The binder covers a patch of loops on its target and reaches onto the neighbouring strands and a helix, a surface that mixes charged side chains with exposed hydrophobic ones. The target is a dinitrogenase iron-molybdenum cofactor biosynthesis protein from Thermoprotei, or one domain of it, and the binder is an antibody Fv. All structures and outcomes here are computed, with no experiment behind any verdict.

Target sequence: MKVAIPVTNGMVDGPGEGLKVRIYEVDKEVKLLEEYDNPALTAMAARGIYMLRSALDKGVTAFIVAEIGPPGVRFLEGKAKIYLAEGKVEGVLNKLIKGELKETHEPTHGEHHSHGHH

Starting design: VH: EVQLVESGGGLVQPGRSLRLSCTASGFTFSTSFMSWVRQAPGKGLEWVAEIYKHRNKLHTEYAESVKGRFTISRDDSKSIVYLQMNSLRTEDTALYYCTRDVRLKTGGIFSESLTMDVWGKGTTVTVSS VL: DIQMTQSPSSVSASVGDRVTITCRASQSISKSLNWYQQKPGKAPKLLIYAADNLASGVPSRFSGSGSGTDFTLTISSLQPEDFASYFCQQVFDDAYTFGGGTKVEME

Folding the sequences together gives this model.
């Protein structure tokens, strides 16, 4: 299984917040395939969709993220699995191997409010 | 010049509480991972607890032997790590070290690995009736 | 928790000897293993991180090897200052377990 993780200082982060994106091959053991600068961070506003798309284009079938909004959940529907986790990447990957991470189909927060009058 | 100085150890009766402090200097404390490690007299090392900040949240981890009894905390304005030890038992008798935990670059599959690169001299806790 | 089995518990050796200490993990931990040295009355000191990386300022006579479950610390030619206790530590999960230690003492 190819898994993408947004990472800051070795910790699982949000798709729009991680400094790097890491792609792992995960079965009984873990193999790092690639690490690259998170494309979300060079957008005018941090956009998690840029991170998600960049990793899908590299053939990932799952994401481990600390949070995900409704646009991200909709974008990945039918394309990849979403696991919610926080903490150190190695500890989280150990949980994935043991089947201890829960797949989600729901966002961790609602849509961002915009000021409708200003 | 990196220093960790533990304090607050002493002799206490089983079932009582004690709070340890670790004062840090010479490094950026607010972004640092910190742990407590203990060593019973004549015995090996036992990791007790870790605290770090990520995504504006405090994260804590505990050894199974202390879960529910011990609480690790930090005060970034004072550069202090605390260990609140409740419901103390005789098996908690040990020298308690404070450590700075750093992630070093390895080139390995996680790109870095956790180490305890700075240790204090420890503070002694004796739990005896 | 991941259990670390360290052996031997003690070793008697002479200056100039090659000393080998082993650790075995209860599950694969990749290379997420550290080695520490502790002299009597002192705090532990980091020797090796990520199984085989020498920490800054550590003499080249120390080396580490292994991946997965089996790990080795080697002192190629024991020096007088190397009589100490040695501990492995796994850092693969969120509970950083130490091995039971190996005391290296003068024969």
């Amino acid at each position: 299984m190819k898994v993408a993780i947004p990472v800051t200082n070795g910790m699982v982060d949000g798709p729009g917040e991680g400094l790097k994106v890491r792609i792992y091959e995960v079965d009984k053991e873990v193999k790092l395939l690639e690490e690259y600068d998170n494309p979300a961070l060079t957008a005018m506003a941090a956009r998690g969709i840029y991170m998600l798309r960049s990793a899908l284009d590299k053939g990932v079938t799952a994401f481990i993220v600390a949070e995900i909004g409704p646009p991200g959940v909709r974008f990945l529907e039918g394309k990849a699995k979403i696991y919610l986790a926080e903490g150190k990447v190695e500890g989280v990957l150990n949980k994935l191997i043991k089947g201890e991470l829960k797949e989600t189909h729901e966002p961790t927060h609602g849509e961002h409010h915009s000021h409708g009058h200003h | 010049e990196v220093q960790l100085v533990e304090s607050g150890g002493g002799l206490v009766q089983p079932g009582r509480s004690l709070r340890l402090s670790c004062t840090a200097s010479g490094f950026t404390f607010s972004t640092s991972f910190m742990s407590w490690v203990r060593q019973a007299p004549g015995k090996g090392l036992e990791w007790v607890a870790e605290i770090y900040k990520h995504r504006n949240k405090l994260h804590t981890e505990y050894a199974e032997s202390v879960k529910g009894r011990f609480t690790i905390s930090r005060d970034d304005s004072k550069s202090i790590v605390y260990l609140q030890m409740n419901s103390l038992r005789t098996e908690d008798t040990a020298l308690y070290y404070c450590t700075r935990d750093v992630r070093l670059k390895t080139g390995g599959i996680f790109s870095e690995s956790l180490t305890m690169d700075v240790w204090g001299k420890g503070t002694t806790v004796t739990v005896s009736s | 928790d991941i259990q670390m089995t360290q052996s031997p518990s003690s070793v008697s050796a002479s200056v100039g000897d090659r000393v080998t200490i082993t650790c075995r993990a209860s599950q694969s931990i990749s290379k997420s293993l550290n080695w520490y040295q502790q002299k009597p009355g002192k705090a532990p000191k980091l020797l090796i991180y990520a199984a085989d990386n020498l920490a800054s300022g550590v003499p080249s006579r120390f080396s580490g090897s292994g991946s997965g479950t089996d790990f080795t610390l080697t002192i190629s030619s024991l020096q007088p200052e190397d009589f100490a206790s040695y501990f492995c530590q796994q850092v693969f999960d969120d509970a950083y377990t130490f091995g039971g230690g190996t005391k290296v003492e003068m024969e």

The prefixes H: and L: mark the binder's heavy and light chains, and unprefixed residues belong to the target. Numbering is sequential along each chain. Each variant is built on the best design so far, called the current lead.

## Variant 1: H:His54Tyr and H:Ile109Leu

In CDR-H2, H:His54 rests on Met11 and hydrogen-bonds to the Val12 backbone. In CDR-H3, H:Ile109 touches Val30 and bonds to Tyr24 through its own backbone. In a word, the prediction for this pair is worse. The tyrosine adds contacts with Glu86 and Gly87, but the leucine finds no stable partner, a loss that may outweigh the gain.

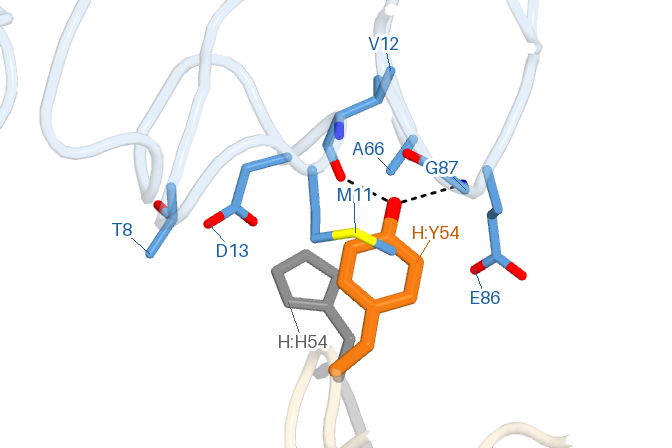
H:His54Tyr near Met11, Val12, Glu86 and Gly87, with the old side chain gray, the new one orange and target residues blue. The close-ups each come from a single predicted structure, whose polar contacts are dashed; the description keeps to bonds found in a majority of the models.

## Variant 2: H:Ser111Glu and H:Glu112Met

Further along CDR-H3, H:Ser111 only grazes the target, while H:Glu112 forms a salt bridge with Arg22 and bonds to the Gly10 backbone. The variant shows reduced predicted binding. Neither new residue makes much contact, and their effects cannot be separated.

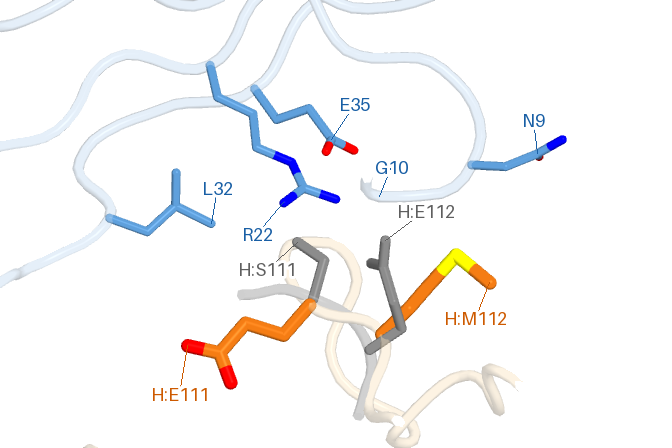
H:Ser111Glu and H:Glu112Met with Gly10, Arg22, Leu32 and Glu35.

## Variant 3: H:His54Ala and H:Glu112Gly

These changes remove the ring lying on Met11 and the acid paired with Arg22. By the model's reckoning, this variant binds about as well as the current lead, which stays. Alanine still touches Met11, while glycine gives up the salt bridge. New contacts from H:Tyr52 to Gly87 and H:Arg103 to the Gly10 backbone may compensate.

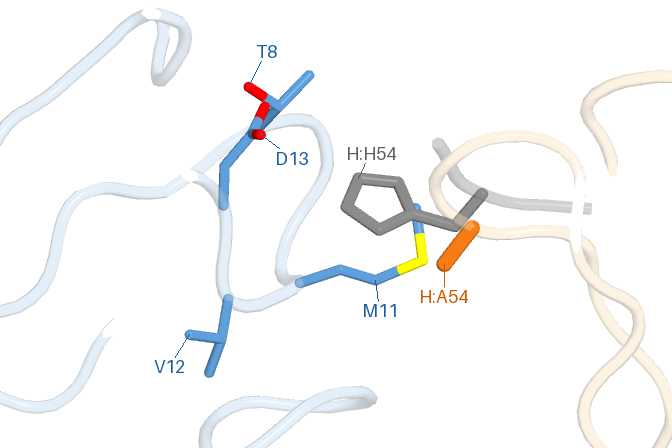
H:His54Ala with Thr8, Met11, Val12 and Asp13.

## Variant 4: H:His54Phe

Here the histidine beside Met11 and Val12 changes alone. The calculation places the variant above the current lead, and H:Phe54 is carried forward. It loses the Val12 hydrogen bond but lies against Thr8, Met11 and Asp13. Broader packing by a nonpolar ring appears to be worth more than that bond.

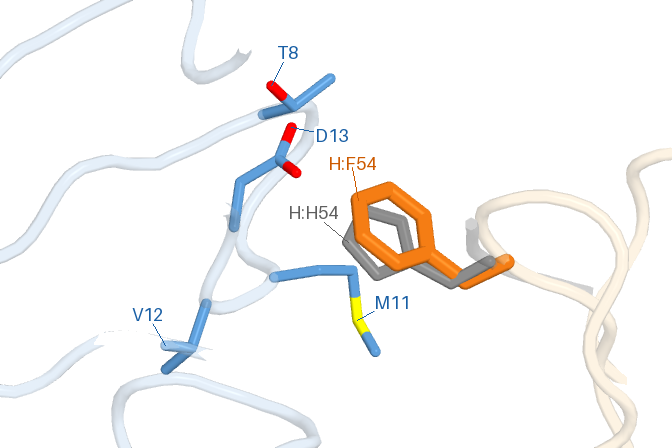
H:His54Phe with Thr8, Met11, Val12 and Asp13.

## Variant 5: H:Tyr52Glu and H:Phe110His

H:Tyr52 in CDR-H2 leans on Met11. H:Phe110 in CDR-H3 sits among Tyr24, Val30, Glu90 and Leu93, its backbone bonded to Arg22. Predicted binding trails that of the current lead. The glutamate keeps Met11 and pairs with Lys88, but the histidine only skims the surface and neighbouring H:Ile109 loses its hold. The loosened CDR-H3 is a plausible cause.

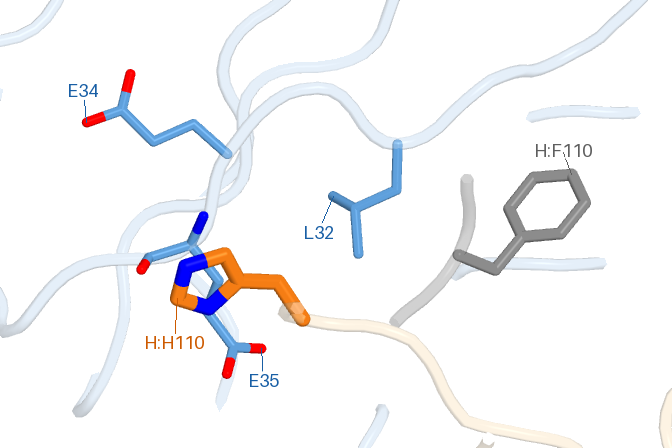
H:Phe110His near Leu32, Glu34 and Glu35, with the old binder overlaid on the new pose.

## Variant 6: H:Phe110Ser

This change alone removes the ring seated against Tyr24, Val30 and Leu93. The complex is predicted to form less readily. Serine merely brushes Leu32, and H:Ile109 lets go of Tyr24 and Val30. A small polar group probably cannot anchor the loop on this largely hydrophobic patch.

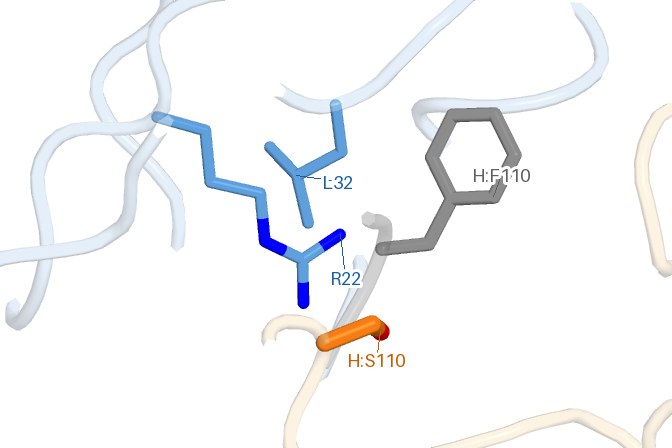
H:Phe110Ser near Arg22 and Leu32, with the old binder overlaid on the new pose.

## Variant 7: H:Ile109Gly and H:Phe110Pro

Both old residues contact Val30, and their backbones bond to Tyr24 and Arg22 respectively. The computed verdict, in a word, is worse. Glycine makes no lasting contact, and proline scarcely reaches Leu32. Losing both large side chains likely frees the loop, and proline also lacks a backbone NH to donate.

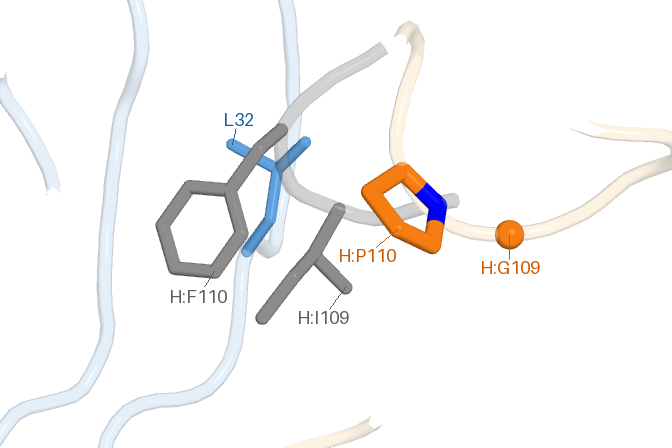
H:Ile109Gly and H:Phe110Pro near Leu32, with the old binder overlaid on the new pose.

## Variant 8: H:Phe110Ser and H:Ser111Gly

The ring beside Tyr24 is replaced along with a serine that lightly touches Arg22 and Glu35. The variant shows weaker modelled binding. H:Ser110 makes only glancing contacts, H:Gly111 makes no stable ones, and H:Ile109 loses its Tyr24 bond. Extra flexibility does not seem to make up for the ring.

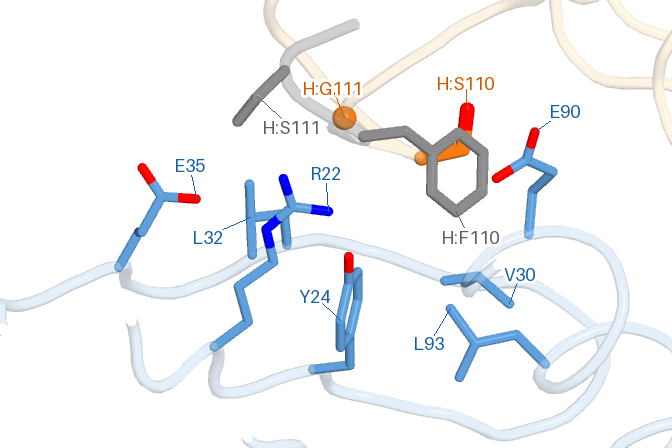
H:Phe110Ser and H:Ser111Gly with Arg22, Tyr24, Val30 and Leu93.

## Variant 9: H:Asn56Lys and L:Asp94Pro

H:Asn56 in CDR-H2 has no regular partner, whereas L:Asp94 in CDR-L3 pairs with Lys88. The model rates this variant about as good a binder as the current lead, and neither change is kept. Neither new residue engages the target, but fresh contacts, including L:Phe92 with Glu90 and L:Asp93 with Asn94, may offset the lost salt bridge.

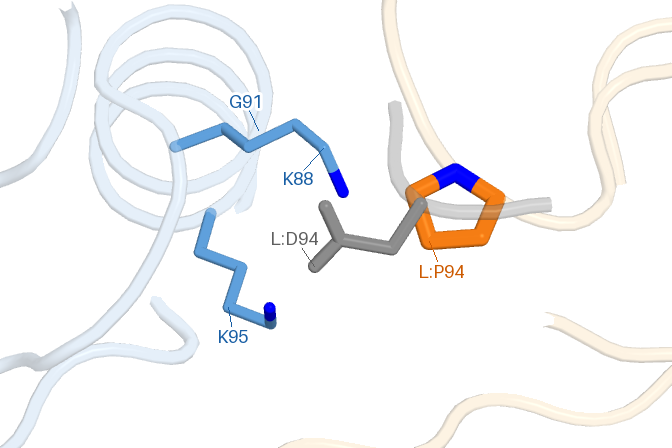
L:Asp94Pro with Lys88, Gly91 and Lys95.

## Variant 10: H:Tyr52Arg

The tyrosine on Met11 gives way to a positively charged side chain. The prediction puts this variant far below the current lead. Arginine still reaches Met11 but also presses against Lys88, which loses its contact with H:Phe33. Repulsion between the two positive charges is the likely reason.

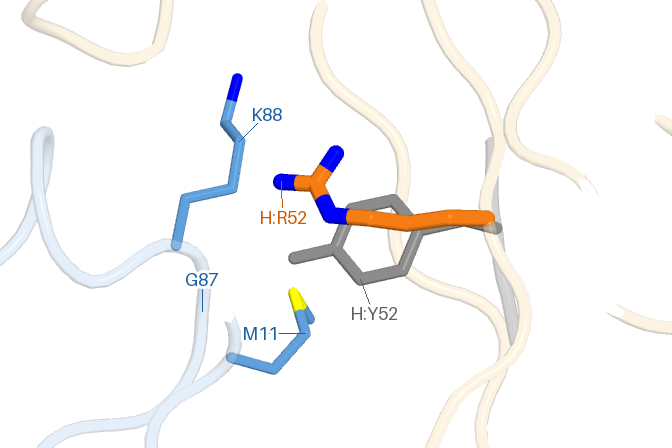
H:Tyr52Arg with Met11, Gly87 and Lys88.

## Variant 11: H:Arg103Leu and H:Leu114Tyr

In CDR-H3, H:Arg103 forms a salt bridge with Glu90, and H:Leu114 has no consistent contact. Predicted binding surpasses that of the current lead, so both changes are kept. H:Leu103 rests on Asn9, while H:Tyr114 bonds to the Asn9 backbone and lies against Lys88. Glu90 now meets L:Ser32 and L:Phe92, though H:Ile109 leaves Tyr24 and Val30. The new packing may explain the gain, but neither change can claim it alone.

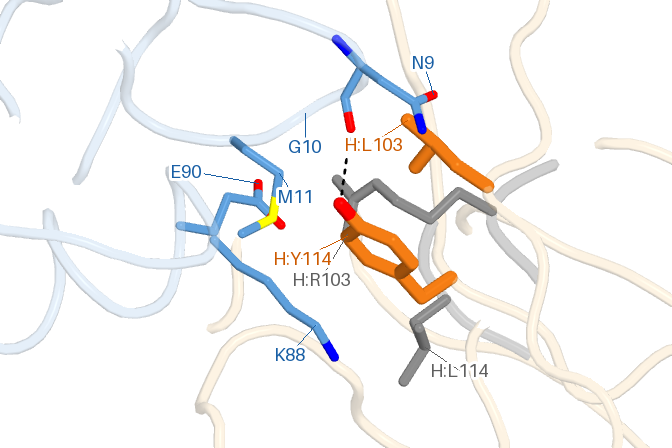
H:Arg103Leu and H:Leu114Tyr with Asn9, Lys88 and Glu90.

## Variant 12: H:Ile109Gly and H:Tyr114Phe

H:Ile109 now lies on Leu32 and Glu35, and H:Tyr114 spans Asn9 and Lys88. With these changes the complex is expected to form more readily, and both join the current lead. H:Phe114 keeps Lys88 without the Asn9 bond. The glycine backbone bonds to Glu35, and H:Phe110 gains Leu33 and Glu34. Glycine may let the loop settle along this strand, although its effect is not isolated.

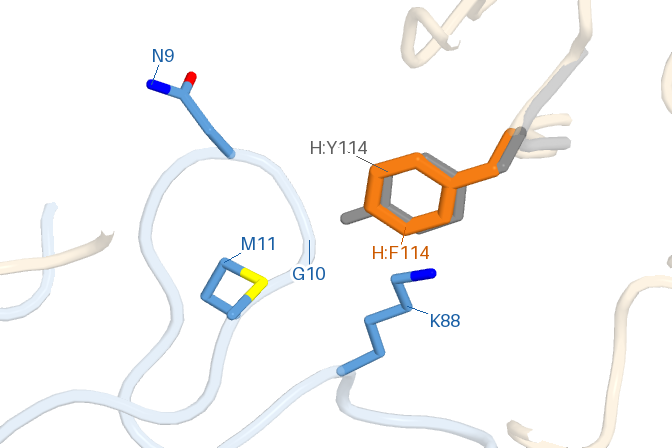
H:Tyr114Phe with Asn9, Gly10, Met11 and Lys88.

## Variant 13: H:Glu112Arg and L:Asp94Glu

H:Glu112 pairs with Arg22, and L:Asp94 now pairs with Lys95. Put briefly, the prediction is far worse. L:Glu94 preserves its salt bridge, but H:Arg112 hardly engages and H:Gly109 loses its Glu35 bond. Reversing the charge beside Arg22 seems the likelier culprit.

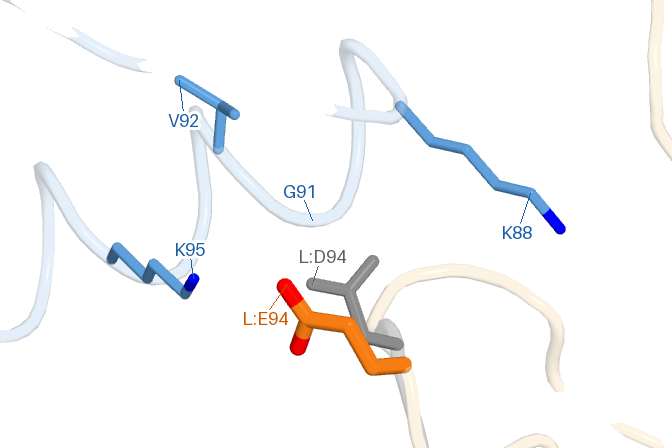
L:Asp94Glu with Lys88, Gly91, Val92 and Lys95.

## Variant 14: H:Glu50Leu and H:Glu112Asp

H:Glu50 in CDR-H2 forms a salt bridge with Lys88, as H:Glu112 does with Arg22. The variant shows sharply reduced predicted binding. Leucine loses Lys88. Aspartate keeps Arg22 but sits near the like charge of Glu90, and the H:Gly109 bond disappears. Both a missing attraction and a new repulsion could contribute.

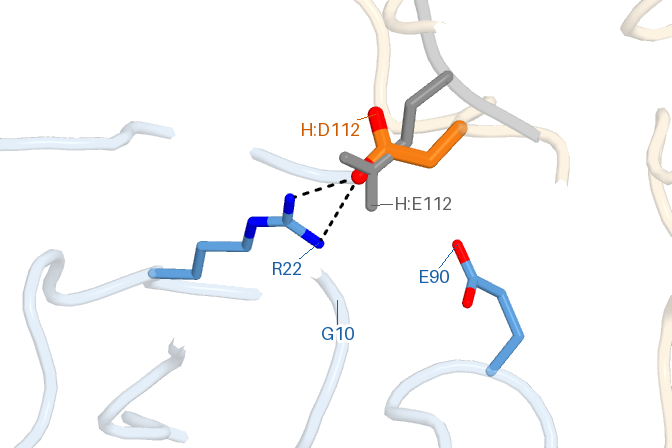
H:Glu112Asp with Gly10, Arg22 and Glu90.

## Variant 15: H:Glu112Asp and H:Phe114Leu

The acid paired with Arg22 is shortened, and the ring on Lys88 is replaced. By the model's estimate, this is a much weaker binder than the current lead. Both new residues keep their partners, so their own contacts do not explain the drop. Elsewhere, CDR-H3 loses contacts with Asn9, Leu33 and Glu35, which suggests a shifted loop.

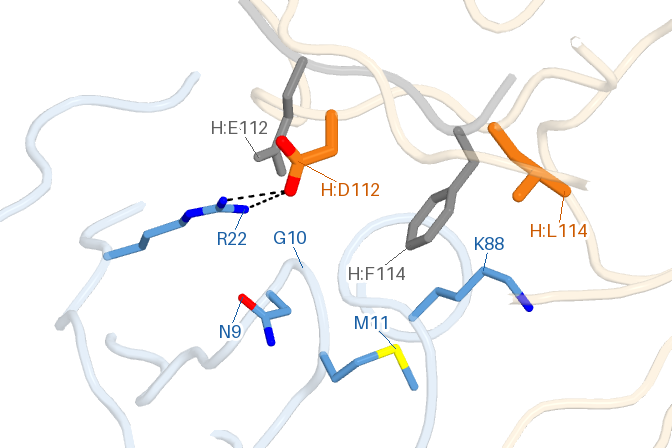
H:Glu112Asp and H:Phe114Leu with Asn9, Arg22 and Lys88.

## Variant 16: H:Glu112Tyr

Only the glutamate facing Arg22 changes. The calculation ranks the variant below the current lead. Tyrosine lies against Arg22 and bonds to Glu35, while H:Gly109 loses Glu35 and H:Phe110 loses Leu33. The bulky ring may unseat its neighbours as well as removing the salt bridge.

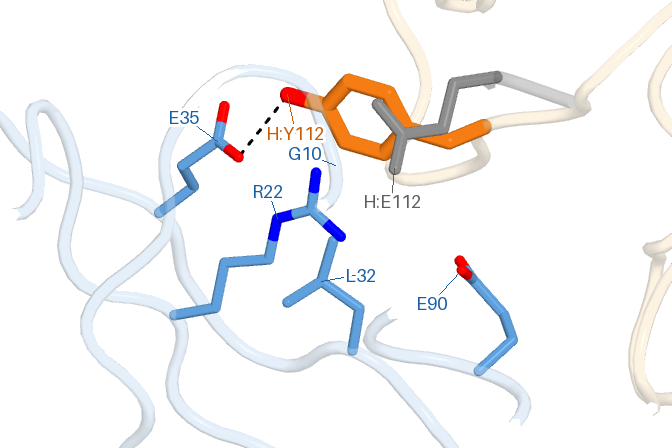
H:Glu112Tyr with Arg22, Leu32, Glu35 and Glu90.

## What this target wants

The best design is variant 12, predicted to bind far better than the start. It differs from the start by H:His54Phe, H:Arg103Leu, H:Ile109Gly and H:Leu114Phe.

Final design: VH: EVQLVESGGGLVQPGRSLRLSCTASGFTFSTSFMSWVRQAPGKGLEWVAEIYKFRNKLHTEYAESVKGRFTISRDDSKSIVYLQMNSLRTEDTALYYCTRDVLLKTGGGFSESFTMDVWGKGTTVTVSS VL: DIQMTQSPSSVSASVGDRVTITCRASQSISKSLNWYQQKPGKAPKLLIYAADNLASGVPSRFSGSGSGTDFTLTISSLQPEDFASYFCQQVFDDAYTFGGGTKVEME

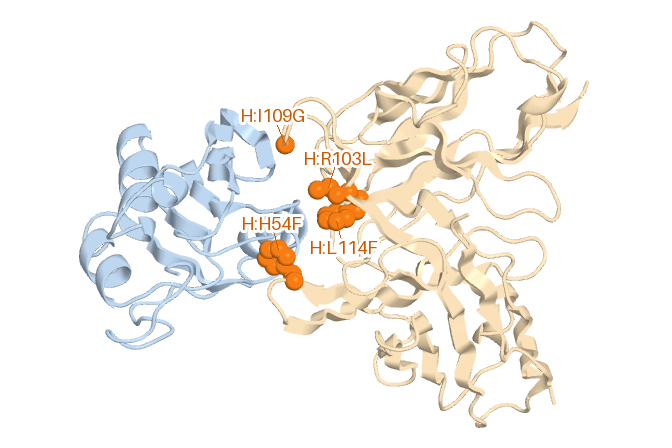
The final complex, with the target pale blue, the binder pale orange and side chains that differ from the start as orange spheres.

The predictions favor aromatic rings around Met11 and Lys88, supplied by H:Phe33, H:Tyr52, H:Phe54 and H:Phe114, with H:Glu50 balancing the lysine's charge. Along the strand from Leu32 to Glu35 they favor a large hydrophobic H:Phe110 beside a flexible H:Gly109, while H:Leu103 covers Asn9. Of the retained changes, only H:His54Phe is tested alone.

Complementary charges complete the modelled interface: H:Arg55 with Asp13, H:Lys57 with Glu86, H:Glu112 with Arg22 and L:Asp94 with Lys95. Glutamate is the safest choice at H:112, although glycine is tolerated in one early pairing.

The predictions argue against a positive charge at H:52, a polar residue or proline at H:110, and a bulky substitute at H:112. Aspartate at H:112 is also suspect, though it appears only alongside other changes. They favor changes that keep the rest of CDR-H3 seated on the target.